Target, a Streptomyces 4'-phosphopantetheinyl transferase (possibly a single domain of it): MRPPRPGPPGPLPDPAAPGPTGTPAWPPGITGSITHCDGYRAAAVAHTADLPHLGIDAEPHAPLPPAVRDGITTPAERSHLQDLAATHPDVPWDRLLFSAKESVYKTCAPLAPRPLQFEDAEITFSPTARTFTAHLLLPWPAGVPAPVALGRWHTSHGILLTAAALPRPA

Starting binder, a nanobody, numbered sequentially rather than by an antibody scheme: QVQLVESGGGLVQAGGSLRLSCAASGSISSIRTMGWYRQAPGKERELVAAIRVGYGLTYYADSVKGRFTISRDNAKNTVYLQMNSLKPEDTAVYYCAAGRYGFEFDYWGQGTQVTVSS

Co-folded model of the target and the binder:
Amino acid sequence: MRPPRPGPPGPLPDPAAPGPTGTPAWPPGITGSITHCDGYRAAAVAHTADLPHLGIDAEPHAPLPPAVRDGITTPAERSHLQDLAATHPDVPWDRLLFSAKESVYKTCAPLAPRPLQFEDAEITFSPTARTFTAHLLLPWPAGVPAPVALGRWHTSHGILLTAAALPRPA
Amino acid sequence: QVQLVESGGGLVQAGGSLRLSCAASGSISSIRTMGWYRQAPGKERELVAAIRVGYGLTYYADSVKGRFTISRDNAKNTVYLQMNSLKPEDTAVYYCAAGRYGFEFDYWGQGTQVTVSS
Repeated sequence: MRPPRPGPPGPLPDPAAPGPTGTPAWPPGITGSITHCDGYRAAAVAHTADLPHLGIDAEPHAPLPPAVRDGITTPAERSHLQDLAATHPDVPWDRLLFSAKESVYKTCAPLAPRPLQFEDAEITFSPTARTFTAHLLLPWPAGVPAPVALGRWHTSHGILLTAAALPRPA
Repeated sequence: QVQLVESGGGLVQAGGSLRLSCAASGSISSIRTMGWYRQAPGKERELVAAIRVGYGLTYYADSVKGRFTISRDNAKNTVYLQMNSLKPEDTAVYYCAAGRYGFEFDYWGQGTQVTVSS
């Protein structure tokens, strides 16, 4: 899994009309995700056979308003963010968590049995490895393993970037 | 420049239903989130529900979970709030909101009154 890089402007894929949910319509055999934030654009693509589910997200490098933060976090996540802020205060962990959940939900939306909510995932960051994991808390269909999405994050030029994928089962 | 136009408010008896609509127009390509706030007299404005453009990630306040449903018609750039099992405490002015980042809302509608009588 590879996080998106900040920016090659321009030749991002812009597939035909978005599908019914507003997600891009990718060609057969291609999995992709696009994001943009204040003049920054990024895309990630993969062969579906190699990586069937991926999502990326870009957000400004700035904290969330406190009311938004409280509405999108679990208690365990709030405790985790407090610990991270104490040891790595230069990262707006709440905004990064929001971005991570966006990436995870883009990754997981094709599989979800209902519209996703913020409490449907619980994120744990590694600040030194620049990774995260997401434990997906919905009941999944019978025969589908409960997924753990894997992610990477990066900060550059006033932008937070996240990428998430579901690994192909071994 | 984004304009938000709400409709669907009114008077309804407790236990009833209403559906609010909000159509977005103007420079909407940067809008990532749409949602609904409400403000009852003497109370602070509260976020009721929100939906992310595209994949439909949703947020609901605890007071409305299971009773309200937010949805979006991407082709019409319209967000809806289906309000079921209405209670008198749901009485408020409901505002459509839209934003570019997270659930930070930059644009606001004029508001529509919802009144739930017992």

The site spans target helices bearing Val68, Arg95, Glu102 and Phe118, strands bearing His36 and Asp57, and loops around Thr21 and Leu116. All structures and binding effects here come from computation, not experiment. Each variant is built on and compared with the best design so far, called the template. Swapped residues are always the binder's.

## Variant 1

Asparagine goes in place of Gly54, which grazes target Thr21, and serine in place of Tyr59, which rests against target Gly71 and Phe118. The pair is predicted to impair binding. No reliable pose emerges, but serine is probably too small to cover the tyrosine's nonpolar patch.

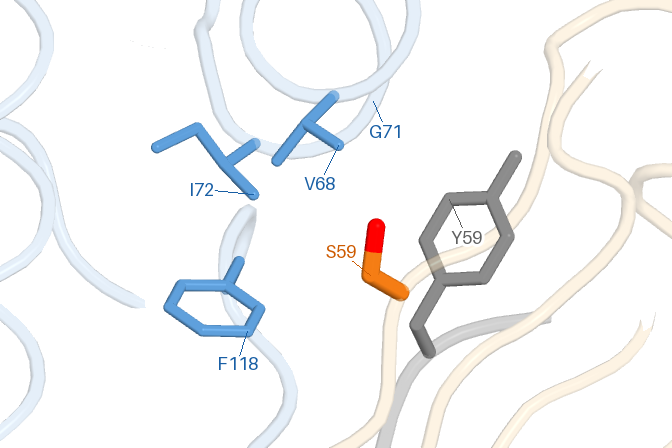
Serine in place of Tyr59 near target Gly71 and Phe118, with the old side chain gray, the new one orange and target residues blue. Only one of the repeated predictions is pictured each time, with dashes for its possible hydrogen bonds; a bond that most other predictions lack is treated as absent in the text.

## Variant 2

This variant has phenylalanine in place of Gly56, lysine in place of Tyr59, arginine in place of Gly102 and tyrosine in place of Glu104. The glycines skim target Leu116 and Phe98, respectively, Tyr59 meets target Phe118, and Glu104 forms a salt bridge with target Arg95. Predicted affinity is much lower. The binder's position is uncertain; crowding at the glycine sites and the missing charge pair may both contribute.

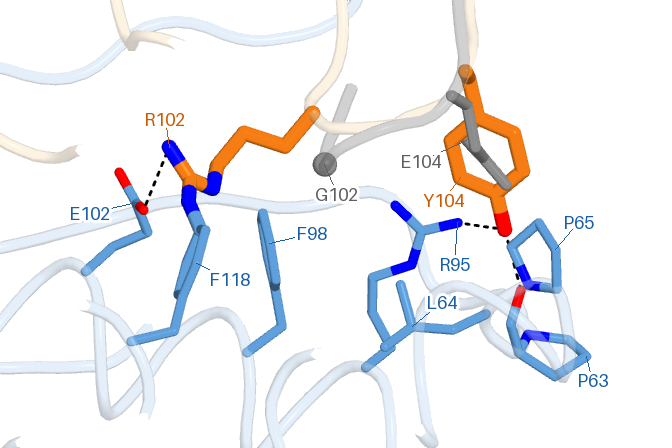
Arginine in place of Gly102 and tyrosine in place of Glu104, near target Arg95 and Phe98.

## Variant 3

Threonine goes in place of Ser29, arginine in place of both Gly54 and Glu104, and phenylalanine in place of Tyr101. Ser29 has no steady contact, while Gly54, Tyr101 and Glu104 reach target Thr21, Asp38 and Arg95, respectively. The modelled interface deteriorates. Although no pose is dependable, Arg104 could repel target Arg95, and phenylalanine lacks the hydroxyl for tyrosine's hydrogen bond to target Asp38.

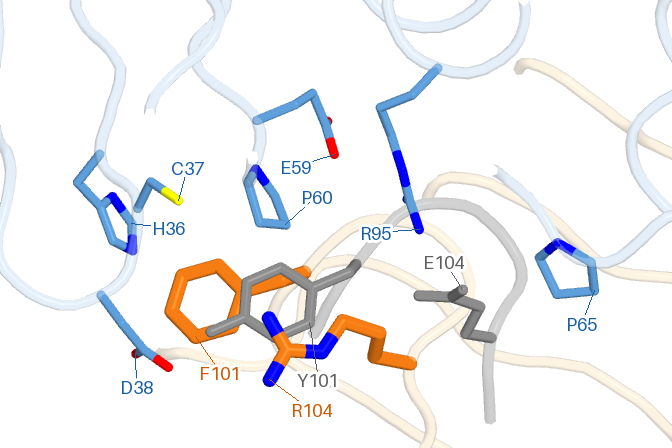
Phenylalanine in place of Tyr101 and arginine in place of Glu104, near target Asp38 and Arg95.

## Variant 4

Aspartate goes in place of Gly54, beside target Thr21, and leucine in place of Tyr55, which hydrogen-bonds to target Glu102 and leans on target Lys106. The combination is computed to be unfavorable. Without a settled pose, the cause stays open.

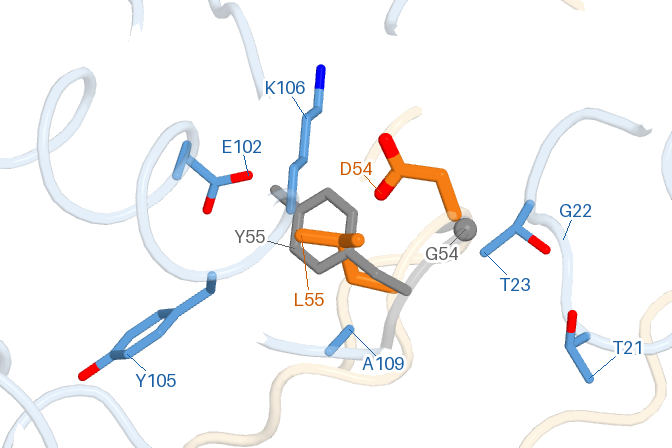
Leucine in place of Tyr55 and aspartate in place of Gly54, near target Thr21, Glu102 and Lys106.

## Variant 5

The swaps are serine in place of both Arg52 and Gly54, lysine in place of Gly56 and aspartate in place of Glu104. The glycines contribute little contact, whereas Arg52 and Glu104 pair with target Glu102 and Arg95. Predicted affinity is lower. The placement is unresolved, but removing one salt bridge and shortening the acid in another could be costly.

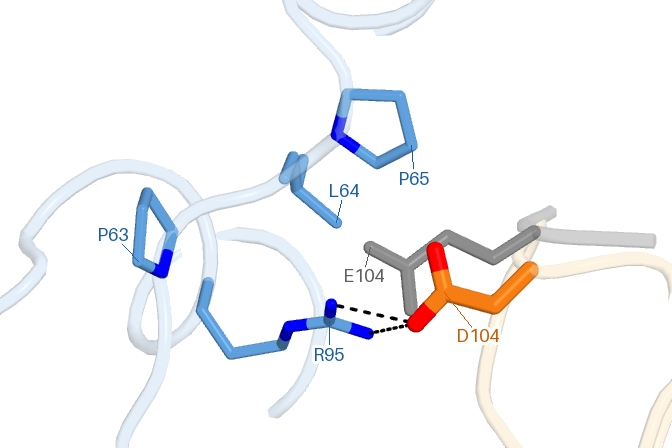
Aspartate in place of Glu104, near target Pro65 and Arg95.

## Variant 6

Serine goes in place of Gly54, near target Thr21, and arginine in place of Tyr55, which contacts target Glu102 and Lys106. These swaps are predicted to impair binding. No trustworthy geometry results, though arginine might sit poorly beside the target's positive Lys106.

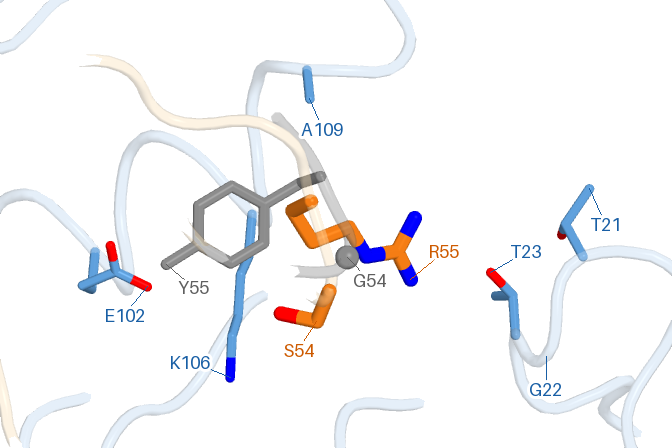
Arginine in place of Tyr55 and serine in place of Gly54, near target Thr21, Glu102 and Lys106.

## Variant 7

Aspartate goes in place of Gly54, at target Thr21, and alanine in place of Thr58, which makes hydrogen bonds to the backbone of target Leu116. Predicted affinity is essentially unchanged, and the template stays. Both new residues only brush the target, while binder Arg32 gains a hydrogen bond to the target's Ala58 backbone, perhaps compensating. Asp54 seems tolerated, which casts suspicion on Leu55 in variant 4.

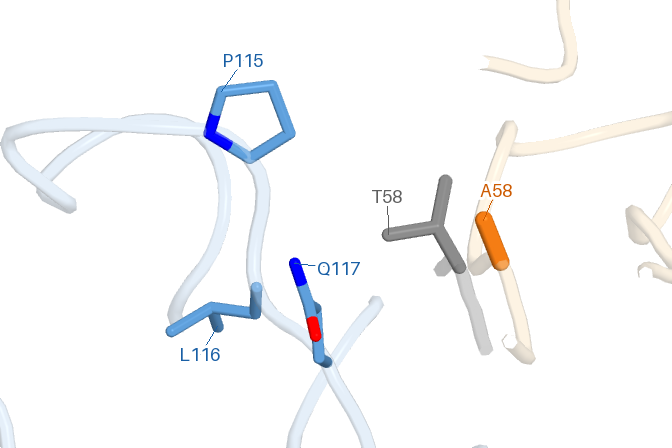
Alanine in place of Thr58, near target Pro115, Leu116 and Gln117.

## Variant 8

Isoleucine goes in place of Tyr55, which contacts target Glu102 and Lys106, and lysine in place of Tyr101, which touches target Cys37, Asp38 and Pro60. The modelled interface improves, and this becomes the template. Ile55 lies against target Tyr105, Lys106 and Ala109, and Lys101 forms a salt bridge with target Asp38. Nonpolar packing and charge pairing may both help, but neither swap is isolated.

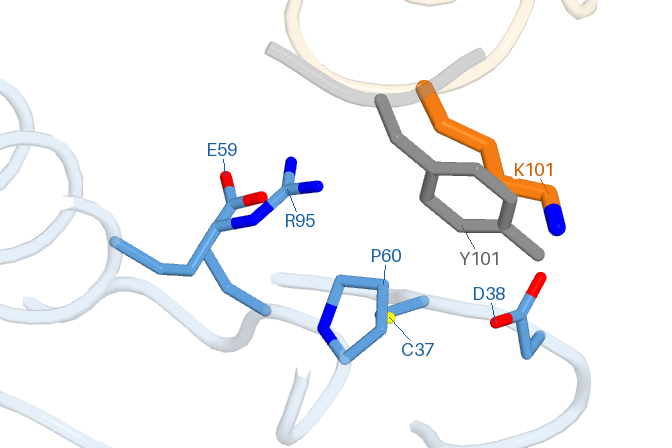
Lysine in place of Tyr101, near target Asp38, Glu59 and Pro60.

## Variant 9

This variant carries valine in place of Arg32, tyrosine in place of Thr58, serine in place of Tyr59 and aspartate in place of Glu104. In that order, the old residues graze target His36, bond to target Leu116, cover target Phe118 and pair with target Arg95. The set is computed to be strongly unfavorable. The docking is indeterminate, but Ser59 and Asp104 recur from earlier setbacks, suggesting that shorter side chains serve poorly there.

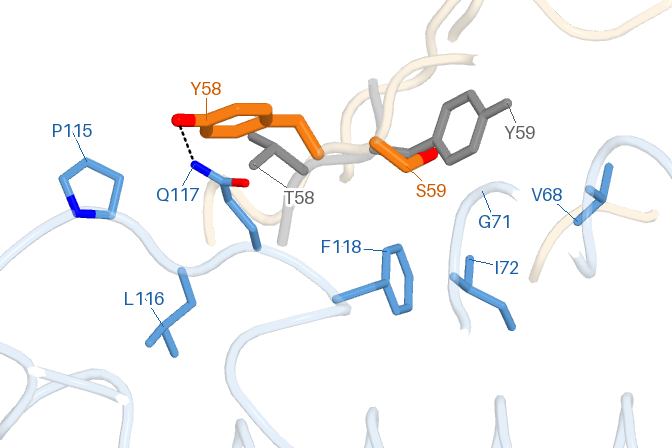
Tyrosine in place of Thr58 and serine in place of Tyr59, near target Gly71, Leu116 and Phe118.

## Variant 10

Threonine goes in place of Ile28, aspartate in place of both Arg32 and Gly54, and lysine in place of Thr58. Ile28 and Gly54 lack steady contacts here, Arg32 grazes target His36, and Thr58 bonds to target Leu116. Predicted affinity is higher, and all four swaps enter the template.

Asp32 hydrogen-bonds to target His36, and Lys58 lies along target Pro115 while keeping the backbone bond to Leu116. Thr28 and Asp54 touch little or nothing, and Ile55 loosens. Binder Lys101 now bonds to target Thr35 and pairs with target Asp57 and Glu59. Removing the positive Arg32 may ease the lysine's entry into this acidic patch, though the swaps cannot be credited separately.

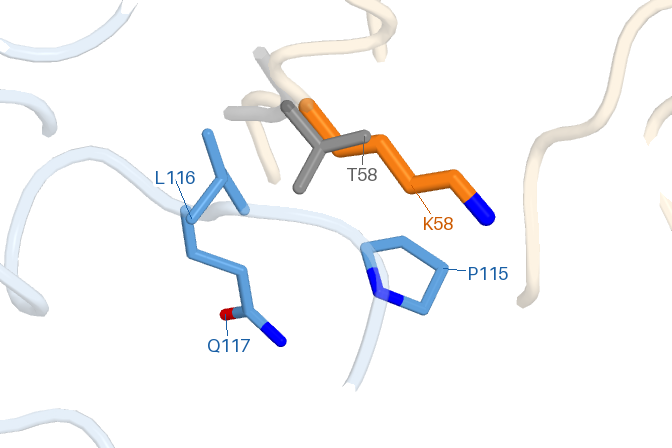
Lysine in place of Thr58, near target Pro115, Leu116 and Gln117.

## Variant 11

The swaps are arginine in place of Ile55, leucine in place of Tyr59, valine in place of Phe103 and tyrosine in place of Glu104. Ile55 is loosely engaged, both aromatics contact target Val68 and Phe118, and Glu104 pairs with target Arg95. The modelled interface deteriorates sharply. No pose can be trusted, but losing two rings from one hydrophobic patch, along with a salt bridge, is a plausible cause.

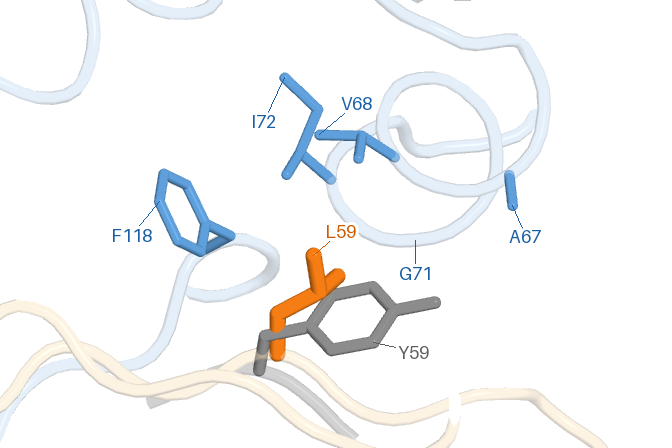
Leucine in place of Tyr59, near target Val68, Gly71 and Phe118.

## Variant 12

Tyrosine goes in place of both Arg52 and Leu57, phenylalanine in place of Asp54, and arginine in place of Gly102. Arg52 pairs with target Glu102, Leu57 nestles among target Tyr105, Leu116, Gln117 and Phe118, and the other two make glancing contacts. The changes are predicted to impair binding severely. The binding mode is unclear; added bulk and the lost charge pair are possible reasons.

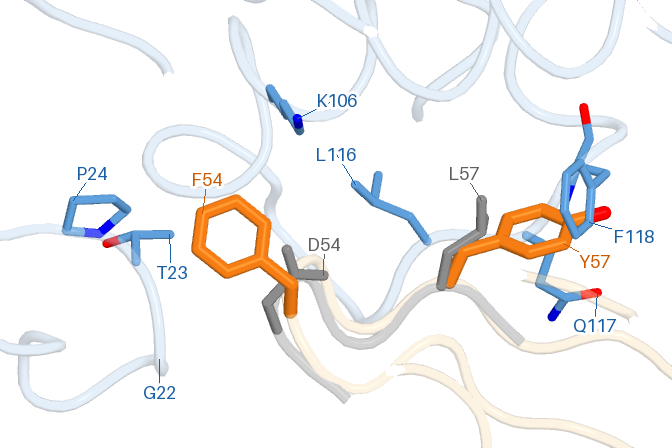
Tyrosine in place of Leu57 and phenylalanine in place of Asp54, laid onto the template's pose near target Thr23, Leu116 and Phe118.

## Variant 13

Tyrosine goes in place of Asp32, the partner of target His36, and threonine in place of Leu57, which sits between target Tyr105 and Leu116. Predicted affinity is far lower. Tyr32 misses the hydrogen bond, Thr57 keeps only target Tyr105 and Phe118, and binder Lys58 releases target Pro115 and Leu116. The smaller, polar threonine probably underfills the leucine's niche.

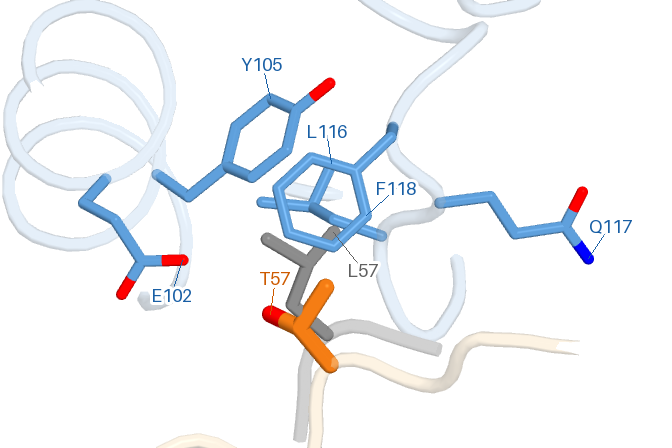
Threonine in place of Leu57, near target Tyr105, Leu116 and Phe118.

## Variant 14

Tyrosine goes in place of both Ile55 and Lys101, glutamate in place of Arg100, and alanine in place of Gly102. Lys101 pairs with target Asp57 and Glu59, while the others touch the target lightly or not steadily. The modelled interface holds roughly level, and the template is retained.

The pose shifts. Tyr55 meets target Tyr105 and Lys106, Tyr101 hydrogen-bonds to target Asp38, and Ala102 contacts target Arg95 and Phe98. These gains may offset the lysine's lost salt bridges and Glu100's approach to the like-charged target Asp38.

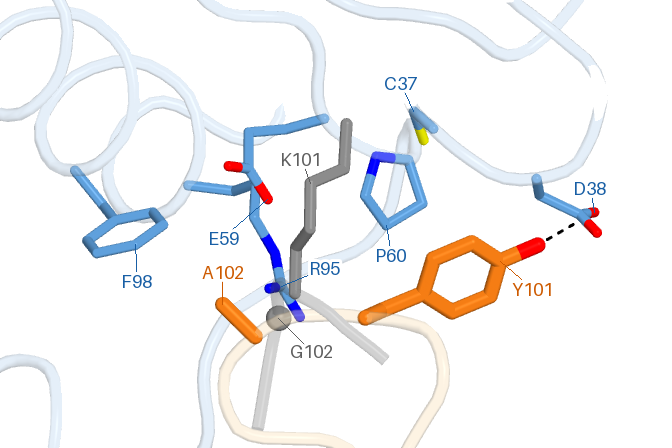
Tyrosine in place of Lys101 and alanine in place of Gly102 near target Asp38, Arg95 and Phe98, with the template laid onto the variant's pose.

## Variant 15

Leucine goes in place of both Asp54 and Lys58, tyrosine in place of Gly102, and isoleucine in place of Phe103. Asp54 and Gly102 skim the surface, Lys58 contacts target Pro115 and Leu116, and Phe103 spans target Val68, Ile72, Phe98 and Phe118. The combination is computed to be highly unfavorable.

Leu54 reaches target Gly22 and Leu58 preserves the lysine's contacts, but Ile103 retains only target Val68. Tyr102 takes over target Phe98 and Phe118, while binder Asp32 and Lys101 lose their bonds to target His36. The new ring may disturb the loop's seating.

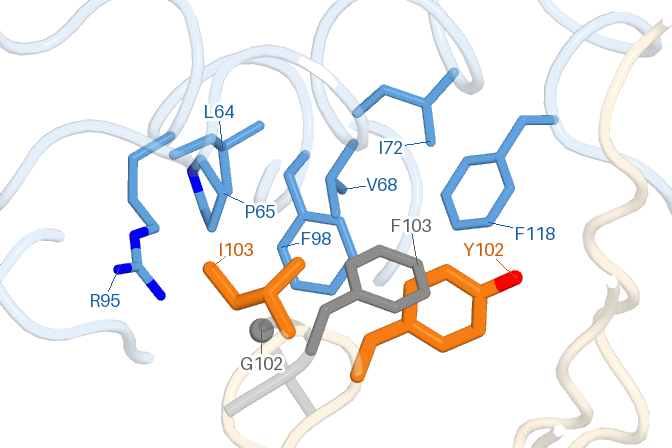
Isoleucine in place of Phe103 and tyrosine in place of Gly102, near target Val68, Phe98 and Phe118.

## Variant 16

Glutamate goes in place of Gly56, which brushes target Leu116, and phenylalanine in place of Leu57, which contacts target Tyr105 and Leu116 through Phe118. Predicted affinity is markedly lower. Glu56 finds no steady partner, and Phe57 reaches target Lys101 and Glu102 but leaves Leu116. Binder Lys58 loses its contacts, and binder Asp62 nears the like-charged target Glu119. Either swap could be displacing this loop.

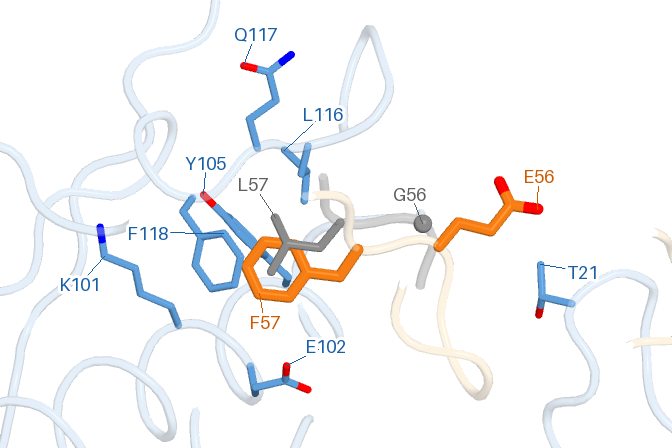
Phenylalanine in place of Leu57 and glutamate in place of Gly56, near target Tyr105, Leu116 and Phe118.

## Best design and the target's preferences

Variant 10 is the best overall, carrying Thr28, Asp32, Asp54, Ile55, Lys58 and Lys101. Its predicted affinity is far higher than the starting binder's, with moderate confidence in the modelled interface.

Final sequence: QVQLVESGGGLVQAGGSLRLSCAASGSTSSIDTMGWYRQAPGKERELVAAIRVDIGLKYYADSVKGRFTISRDNAKNTVYLQMNSLKPEDTAVYYCAAGRKGFEFDYWGQGTQVTVSS

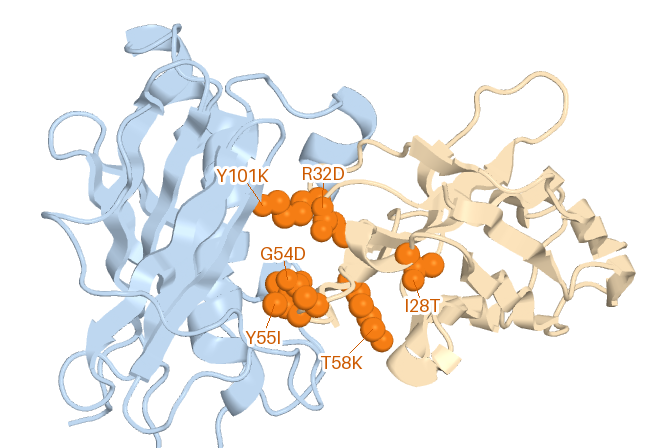
The final complex, with the target pale blue, the binder pale orange and side chains that differ from the start as orange spheres.

Because every variant combines swaps, single-position preferences are inferences. The predictions favor a hydrophobic core around target Phe118, with leucine at binder position 57 and aromatic rings at 59 and 103. Around it they favor complementary charges: binder Arg52 against target Glu102, Glu104 against target Arg95, and the untested Lys65 against target Glu119. Binder Lys101 suits target Asp57 and Glu59, although tyrosine can serve in a shifted pose. Binder Asp32 supplies a hydrogen bond to target His36, and position 58 tolerates several side chains, with lysine covering target Pro115.

The predictions argue against resizing binder Leu57, removing the rings at 59 or 103, replacing Arg52 or Glu104, or putting large side chains at 56 or 102.